Q: What surface of the target does the binder cover?

A: The target is UPF0235 protein KDK74_05485 from Opitutaceae. The binder, an antibody Fv, covers the end of a helix, the loop after it, a neighbouring loop and part of the C-terminal helix. All structures and effects here are a model's predictions, plausible but untested by experiment.

Q: The target sequence is: MNSCLITIKAVPNAARSEIIGWMGDVLKVRLKAPPVDGKANAELCRFLAATLGLPKSAVTLATGGSSREKRVRIEDLTLDEVHRQITRP

The starting antibody, numbered sequentially along each chain, is: VH: EVQLQESGPGLVKPSETLSLTCTVSGFSLSRYWVSWVRQPPGKGLEWLGVMLSSGKTDYNSVFKSRLTISKDNSKNQVSLKLSSVTAADTAVYYCARTDLSIRAFDYWGQGTLVTVSS VL: DIVLTQSPDSLAVSLGERATINCRASESVSDNGPNTFHWFQQKPGQPPKLLIYRASTRQSGIPDRFSGSGSRTDFTLTISSLQAEDVAVYYCHQHYLSSTTFGGGTKVEIK

In silico complex, binder last:
């Protein structure tokens, strides 16, 4: 079973969800959702699944539900594979 | 050699549960995804759901309330159960492997016809 | 869910002529992630066979008369010189988020 945890720094309340870039193994993202009631967390998981071309059950929040720094579990991809698939800005 | 083979009863009575098994060889269910896809006679393809290598599942929302997909890694089997069937569930049922590098169904079983009839 | 609309529903083309099949998605399927749009061929009595993956890449063993193009919402499958063995139903397919869908199919026949 190949899975990884990635560390996300999330910026909520953006006009659209988008990848900002990598800072080492930390992925910075903008999210079009407010930082309340799990809305930003749901949008983060949706956005990453879409970005990686994965079903929604393959991307789940592991830790950091109320934090700007979150850990997300990605099923069936290694960290190196995630880096390769998210290589732009 | 990668192979998938569907098996199960070809005839199911209305209101009962359709049960099928996909037996795989040449690859590991801990490394690949397997989906169930069906095709009513003379109609198009309908995706039913996926079994991820982790054991997690996603289902087509149309079928989610009636559908269970499970797997047994030691037997190389992915199973499908569809409850409360009607004549509309008559179809050829396929299992198909997803190649994770391309995210496409690269190998399919031959399919098995299931007829729902009194 | 993303709806895939294929056109035409059926197509009759003379041997050696070009066949063109279109597929339109109700939402973009290639914005920021890997392209999860694919083409399948299905001959009578057979399971579907992967033909083109990620919109434009031929699967191993597929003749070069098959080509795919397009992005975002509009995709095209082209058979540059139709052969007798190309008589089949062709399906577009996408996997984006939790929306995994097929187009309605296009039946290709010899005129």
């Amino acid at each position: 079973m190949n899975s990884c945890l990635i560390t996300i720094k999330a910026v909520p309340n953006a006009a659209r969800s988008e990848i900002i870039g990598w800072m080492g193994d930390v992925l910075k993202v903008r999210l079009k959702a407010p930082p309340v009631d799990g809305k930003a967390n749901a949008e983060l998981c949706r956005f990453l699944a879409a970005t990686l071309g994965l079903p929604k059950s393959a991307v789940t929040l592991a830790t950091g539900g109320s934090s700007r720094e979150k850990r997300v579990r990605i099923e069936d991809l290694t960290l190196d594979e995630v880096h390769r698939q998210i290589t732009r800005p | 050699e990668v192979q998938l083979q569907e098996s199960g009863p070809g005839l199911v009575k209305p209101s009962e549960t359709l049960s099928l098994t996909c037996t795989v060889s040449g690859f590991s269910l801990s490394r690949y995804w397997v989906s169930w896809v069906r095709q009513p006679p003379g109609k198009g393809l309908e995706w039913l759901g996926v079994m991820l290598s982790s054991g997690k599942t996603d289902y087509n929302s149309v079928f989610k309330s009636r559908l269970t997909i499970s797997k047994d890694n030691s037997k190389n089997q992915v199973s499908l159960k569809l409850s409360s069937v009607t004549a509309a569930d008559t179809a050829v049922y396929y299992c198909a492997r997803t190649d994770l590098s391309i995210r496409a169904f690269d190998y399919w079983g031959q399919g098995t016809l299931v007829t729902v009839s009194s | 869910d993303i709806v895939l609309t294929q056109s035409p529903d059926s197509l009759a083309v003379s041997l050696g002529e070009r066949a063109t099949i279109n597929c339109r998605a109700s939402e973009s399927v290639s914005d920021n992630g890997p392209n999860t749009f694919h083409w399948f061929q299905q001959k009578p009595g057979q399971p579907p066979k992967l033909l083109i993956y990620r919109a434009s890449t031929r699967q191993s063993g597929i003749p070069d008369r098959f080509s795919g193009s397009g992005s975002r919402t509009d995709f095209t499958l082209t058979i540059s010189s139709l052969q007798a063995e190309d008589v089949a139903v062709y399906y577009c397919h996408q996997h984006y988020l939790s929306s995994t869908t097929f187009g309605g199919g296009t039946k290709v026949e010899i005129k």

Call the best design so far the parent. What does heavy-chain D58L do?

A: It is predicted to be helpful, and this mutant becomes the parent. Asp58, in CDR-H2, hydrogen-bonds to the target's Lys56 and Ser57. Leucine instead lies against target Leu54 and Pro55, a nonpolar patch that probably suits it. The pose shifts too, and heavy-chain Trp33 reaches target Leu77, so the benefit may not be purely local.

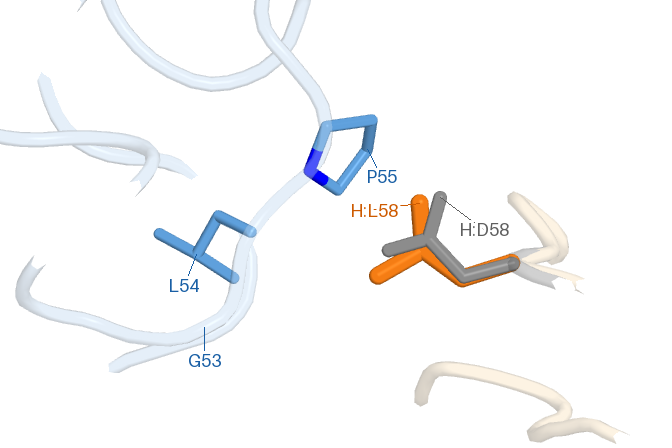
Heavy-chain D58L near target Leu54 and Pro55, with the old binder overlaid on the new pose, the old side chain gray, the new one orange and target residues blue. Each close-up shows one of several predicted models, with close polar atoms joined by dashes; a bond that most other predictions lack is treated as absent in the text.

Q: What about heavy-chain R103T, in CDR-H3?

A: The prediction is that it is very harmful. Arg103 hydrogen-bonds to the target's Gln85 and the backbone of Thr51 and Leu52, where a helix ends and exposed carbonyls would welcome a positive group. The shorter threonine only grazes Leu52 and Gly53. The pose moves and several heavy-chain contacts with target Asp76 go, suggesting that arginine anchors this parent.

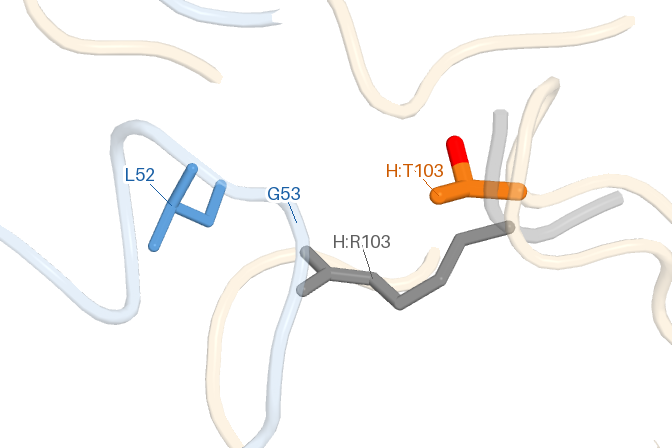
Heavy-chain R103T near target Leu52 and Gly53, with the old binder overlaid on the new pose.

Q: And light-chain S98Y, in CDR-L3?

A: This is predicted to be harmless but brings no gain, so the parent stands. Ser98 makes a backbone-to-backbone hydrogen bond with target Ala50, whereas tyrosine rests against that residue. The two interactions may be worth about the same.

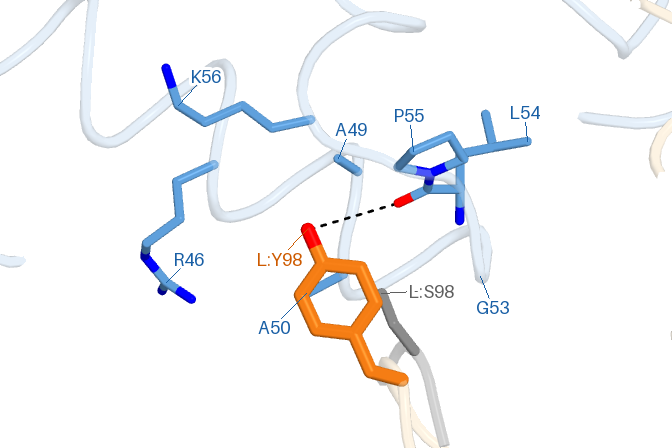
Light-chain S98Y among target Ala49, Ala50, Pro55 and Lys56.

Q: How does heavy-chain S54I fare?

A: It is predicted to be severely harmful and is dropped. Ser54, in CDR-H2, touches target Met1 and hydrogen-bonds to Asp76 through both backbone and side chain. With isoleucine, the model cannot place the antibody reliably, so there are no new contacts to interpret. Branching next to the backbone might disturb this loop, but that is a guess.

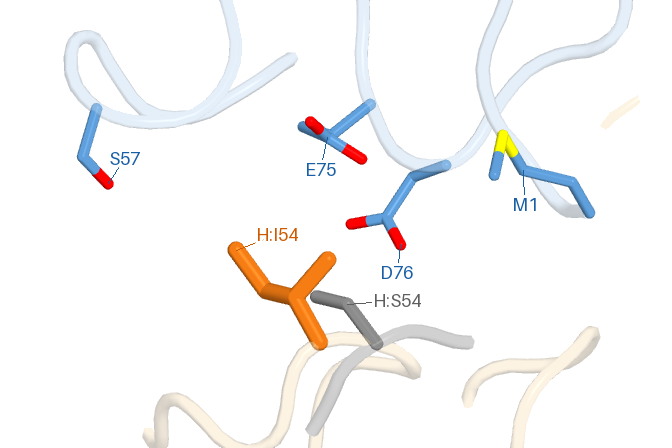
Heavy-chain S54I with target Met1, Ser57, Glu75 and Asp76.

Q: What if light-chain D31S and S98D come together?

A: The pair is predicted to be helpful, and both changes enter the parent. Asp31, in CDR-L1, has no lasting contact, while serine settles against target Ala50. Asp98 trades the bond to Ala50 for one to the backbone of target Lys56 and lies against that residue, whose positive charge may suit it. The pose shifts, and neither change can take the credit alone.

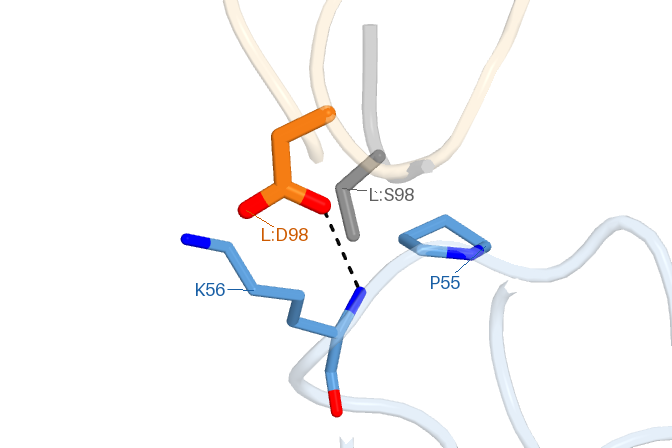
Light-chain S98D beside target Pro55 and Lys56, with the old binder overlaid on the new pose.

Q: Suppose heavy-chain S54G is combined with light-chain D98E?

A: Together they are predicted to be harmful, so neither stays. Gly54 keeps the backbone bond to target Asp76 but has no hydroxyl for the second bond. Glu98, one carbon longer than aspartate, loses hold of target Lys56. Either loss could matter, as could the accompanying shift in pose.

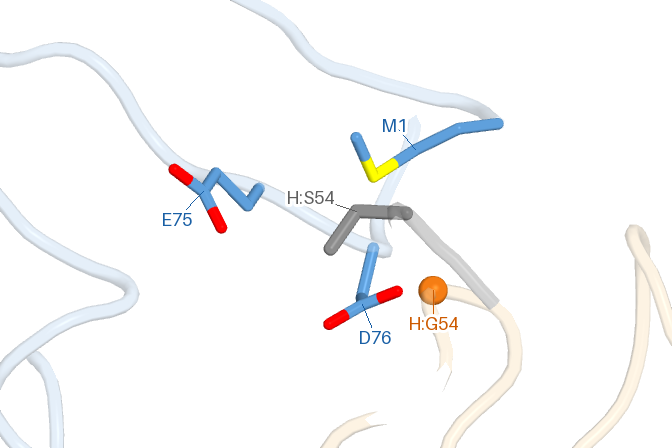
Heavy-chain S54G near target Met1, Glu75 and Asp76.

Q: What does light-chain N32D do?

A: It is predicted to be harmless, with no advantage over the parent. Both side chains only brush target Glu18, Ile19, Phe47 and Thr51, perhaps too loosely for the added charge to count. Light-chain Ser31 slips off target Ala50 without an evident net cost.

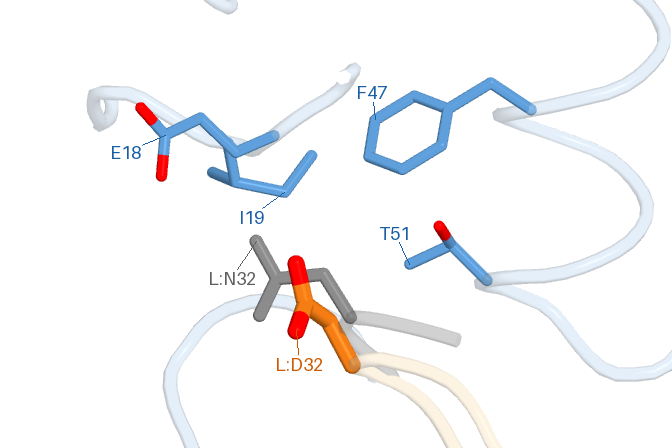
Light-chain N32D near target Glu18, Ile19, Phe47 and Thr51.

Q: And light-chain P34I, in the same loop?

A: The model predicts a helpful change, and it is carried forward. Pro34 sits against target Leu52, while isoleucine only skims Thr51 and Gln85, so its own contacts do not explain the gain. Removing proline may let CDR-L1 settle differently: light-chain Ser31 now meets target Thr51, and Asn32 bonds to the backbone of target Ile19. Light-chain Leu97 also reaches target Arg46, though some heavy-chain contacts go, including Ser54's side-chain bond to target Asp76.

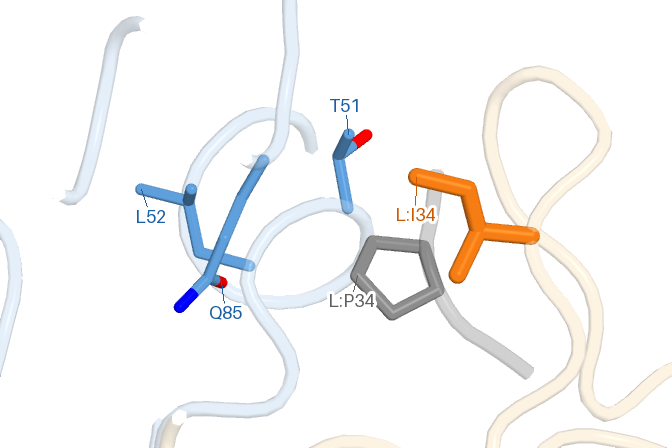
Light-chain P34I near target Thr51, Leu52 and Gln85.

Q: How about heavy-chain S30D, in CDR-H1?

A: Predicted to be harmless and no more, it is left out. Ser30 hardly reaches target Met1, and aspartate finds no steady partner. The position seems too peripheral for this change to matter.

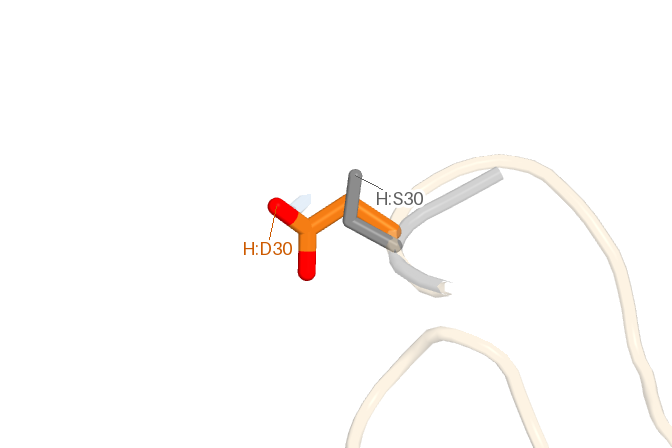
Heavy-chain S30D, with no target residue close enough to be drawn.

Q: What happens with heavy-chain S54W?

A: This mutant is predicted to be harmless, roughly level with the parent, which stays. Serine touches target Met1 and bonds through its backbone to Asp76. Tryptophan loses that bond but spreads over target Met1, Ala58, Glu75 and Asp76, which may compensate. Size alone is therefore unlikely to explain the isoleucine result.

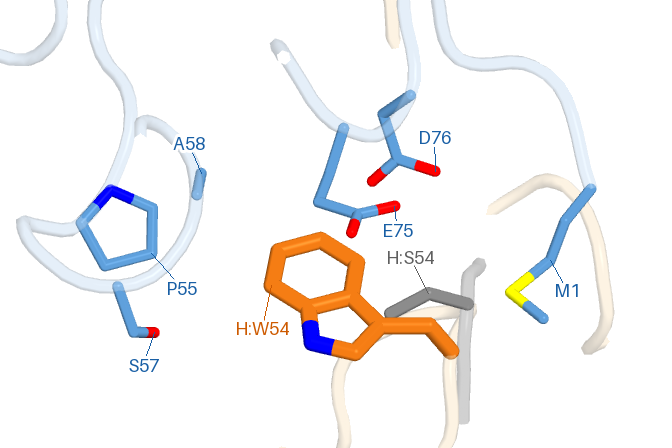
Heavy-chain S54W among target Met1, Ala58, Glu75 and Asp76.

Q: And light-chain L97Y, in CDR-L3?

A: It is predicted to be harmless, offering no reason to replace leucine. Leu97 lies against target Arg46, Ala49, Ala50 and Lys56. Tyrosine covers much the same patch, exchanging Ala50 for Pro55, while heavy-chain Leu58 loses Pro55. Either large side chain appears able to fill this space.

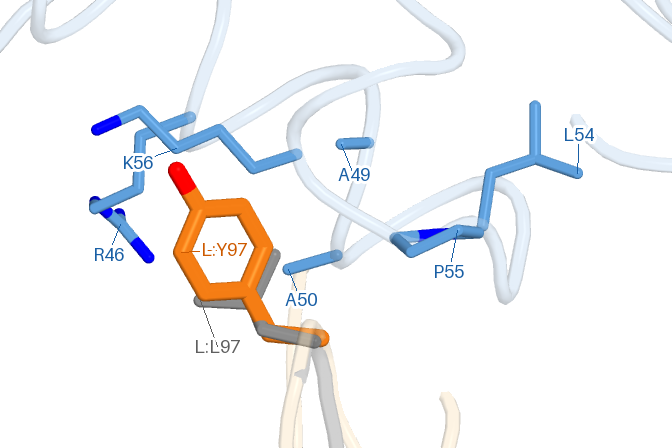
Light-chain L97Y among target Arg46, Ala49, Pro55 and Lys56.

Q: What about heavy-chain L100F with light-chain L97A?

A: That combination is predicted to be strongly harmful and is discarded. Phe100, in CDR-H3, keeps leucine's contact with target Leu77 and its backbone bond to Gln85, and adds Glu81. Ala97 gives up leucine's broad coverage, just grazing target Ala50 and Leu54, and light-chain Tyr96 loses its bond to target Arg46. The vacated space is the likelier cause, but the changes are not separated.

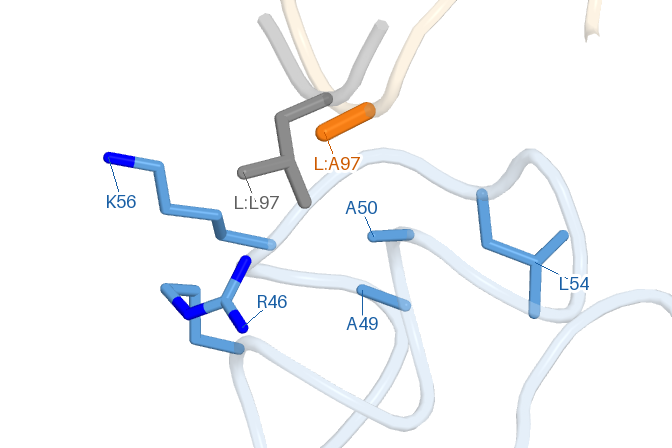
Light-chain L97A near target Arg46, Ala49, Ala50 and Lys56.

Q: How does heavy-chain K56Q fare alongside heavy-chain R103T?

A: The pair is predicted to be harmless, without improving on the parent. Lys56, in CDR-H2, is only loosely near target Ser57 and Glu75, whereas glutamine hydrogen-bonds to Ser57. Arg103 makes only glancing contact with target Leu52 and Gly53 in this parent, and threonine does much the same. Arginine may matter only when the pose engages it, or glutamine may offset its loss.

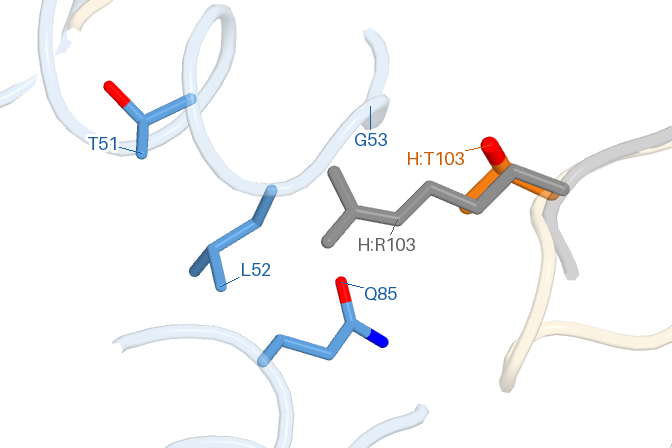
Heavy-chain R103T near target Thr51, Leu52, Gly53 and Gln85.

Q: What does light-chain H95R do?

A: It is predicted to be helpful and joins the parent. His95, in CDR-L3, rests against target Gly53, while arginine hydrogen-bonds to that residue's backbone. Glycine leaves its backbone accessible, which plausibly favors a long hydrogen-bond donor. Heavy-chain Arg103 also closes on Gly53, and light-chain Asn32 on target Thr51, although light-chain Leu97 leaves target Arg46.

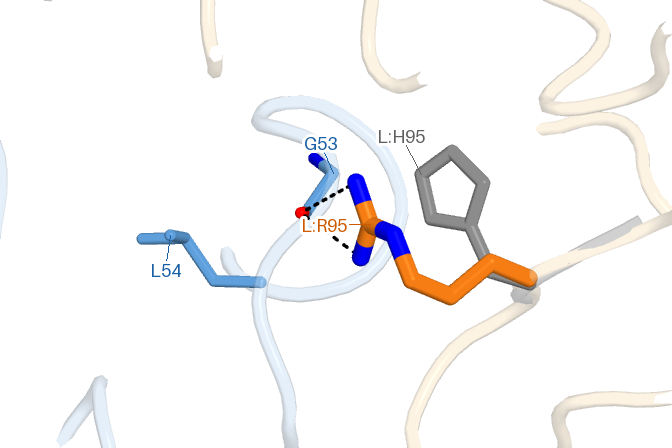
Light-chain H95R beside target Gly53 and Leu54.

Q: And heavy-chain L52N, in CDR-H2?

A: The predicted effect is harmless but no better, so leucine stays. Leu52 only brushes target Pro55 and Asp76, and asparagine brushes Asp76 alone, so there is probably little to lose. Heavy-chain Trp33 gains contact with Asp76, to no clear benefit.

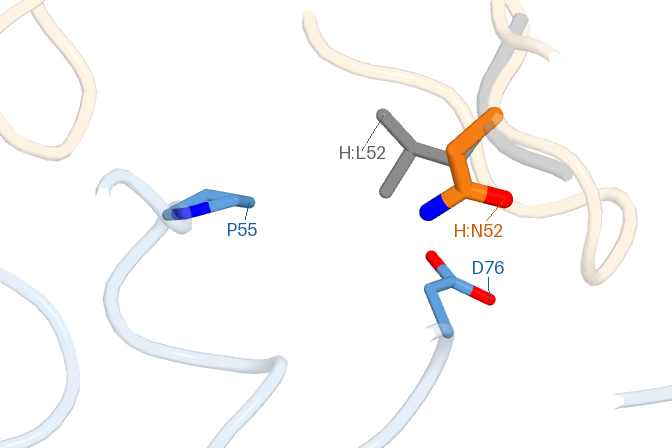
Heavy-chain L52N near target Pro55 and Asp76.

Q: Which design comes out best overall?

A: The one with heavy-chain D58L and light-chain D31S, P34I, H95R and S98D. It is predicted to be far better than the start, with a confidently modelled interface.

Its sequence is: VH: EVQLQESGPGLVKPSETLSLTCTVSGFSLSRYWVSWVRQPPGKGLEWLGVMLSSGKTLYNSVFKSRLTISKDNSKNQVSLKLSSVTAADTAVYYCARTDLSIRAFDYWGQGTLVTVSS VL: DIVLTQSPDSLAVSLGERATINCRASESVSSNGINTFHWFQQKPGQPPKLLIYRASTRQSGIPDRFSGSGSRTDFTLTISSLQAEDVAVYYCHQRYLDSTTFGGGTKVEIK

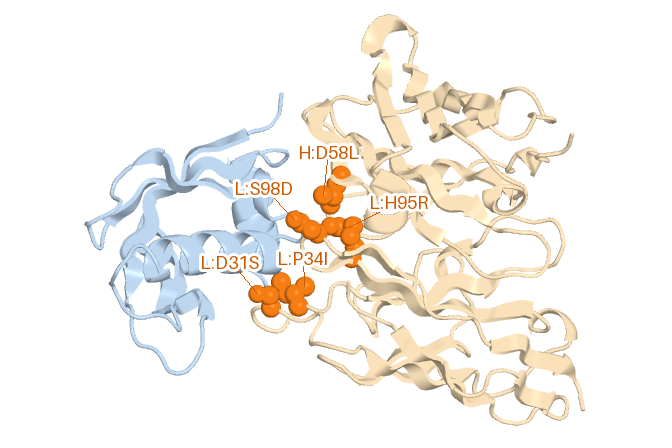
The whole final complex, with the target pale blue, the binder pale orange and the side chains that differ from the start as orange spheres.

Q: What does this target want from a binder?

A: The predictions favor hydrogen-bond donors around target Asp76, supplied by heavy-chain Trp33, Ser53 and the backbone of Ser54, with heavy-chain Lys56 pairing with target Glu75. They favor nonpolar cover too: heavy-chain Trp33 on target Leu54 and Pro55, heavy-chain Leu100 on target Leu77, and a large residue at light-chain 97 over target Ala49 and Lys56. Leucine is preferred to aspartate at heavy-chain 58, though its own contacts do not persist in the final model.

The target's backbone from Thr51 to Gly53 suits long donors, namely light-chain Arg95 and heavy-chain Arg103, which also reaches target Gln85. Light-chain Tyr96 bonds to target Arg46. Light-chain Ser31 at target Thr51 and Asp98 at target Lys56 are favored as a pair, and light-chain Ile34 seems to help by letting its neighbours engage.

The predictions argue against isoleucine at heavy-chain 54 and against shortening heavy-chain Arg103 while it is bonded to the target. They also disfavor heavy-chain S54G with light-chain D98E, and heavy-chain L100F with light-chain L97A, without establishing which member of each pair does the harm.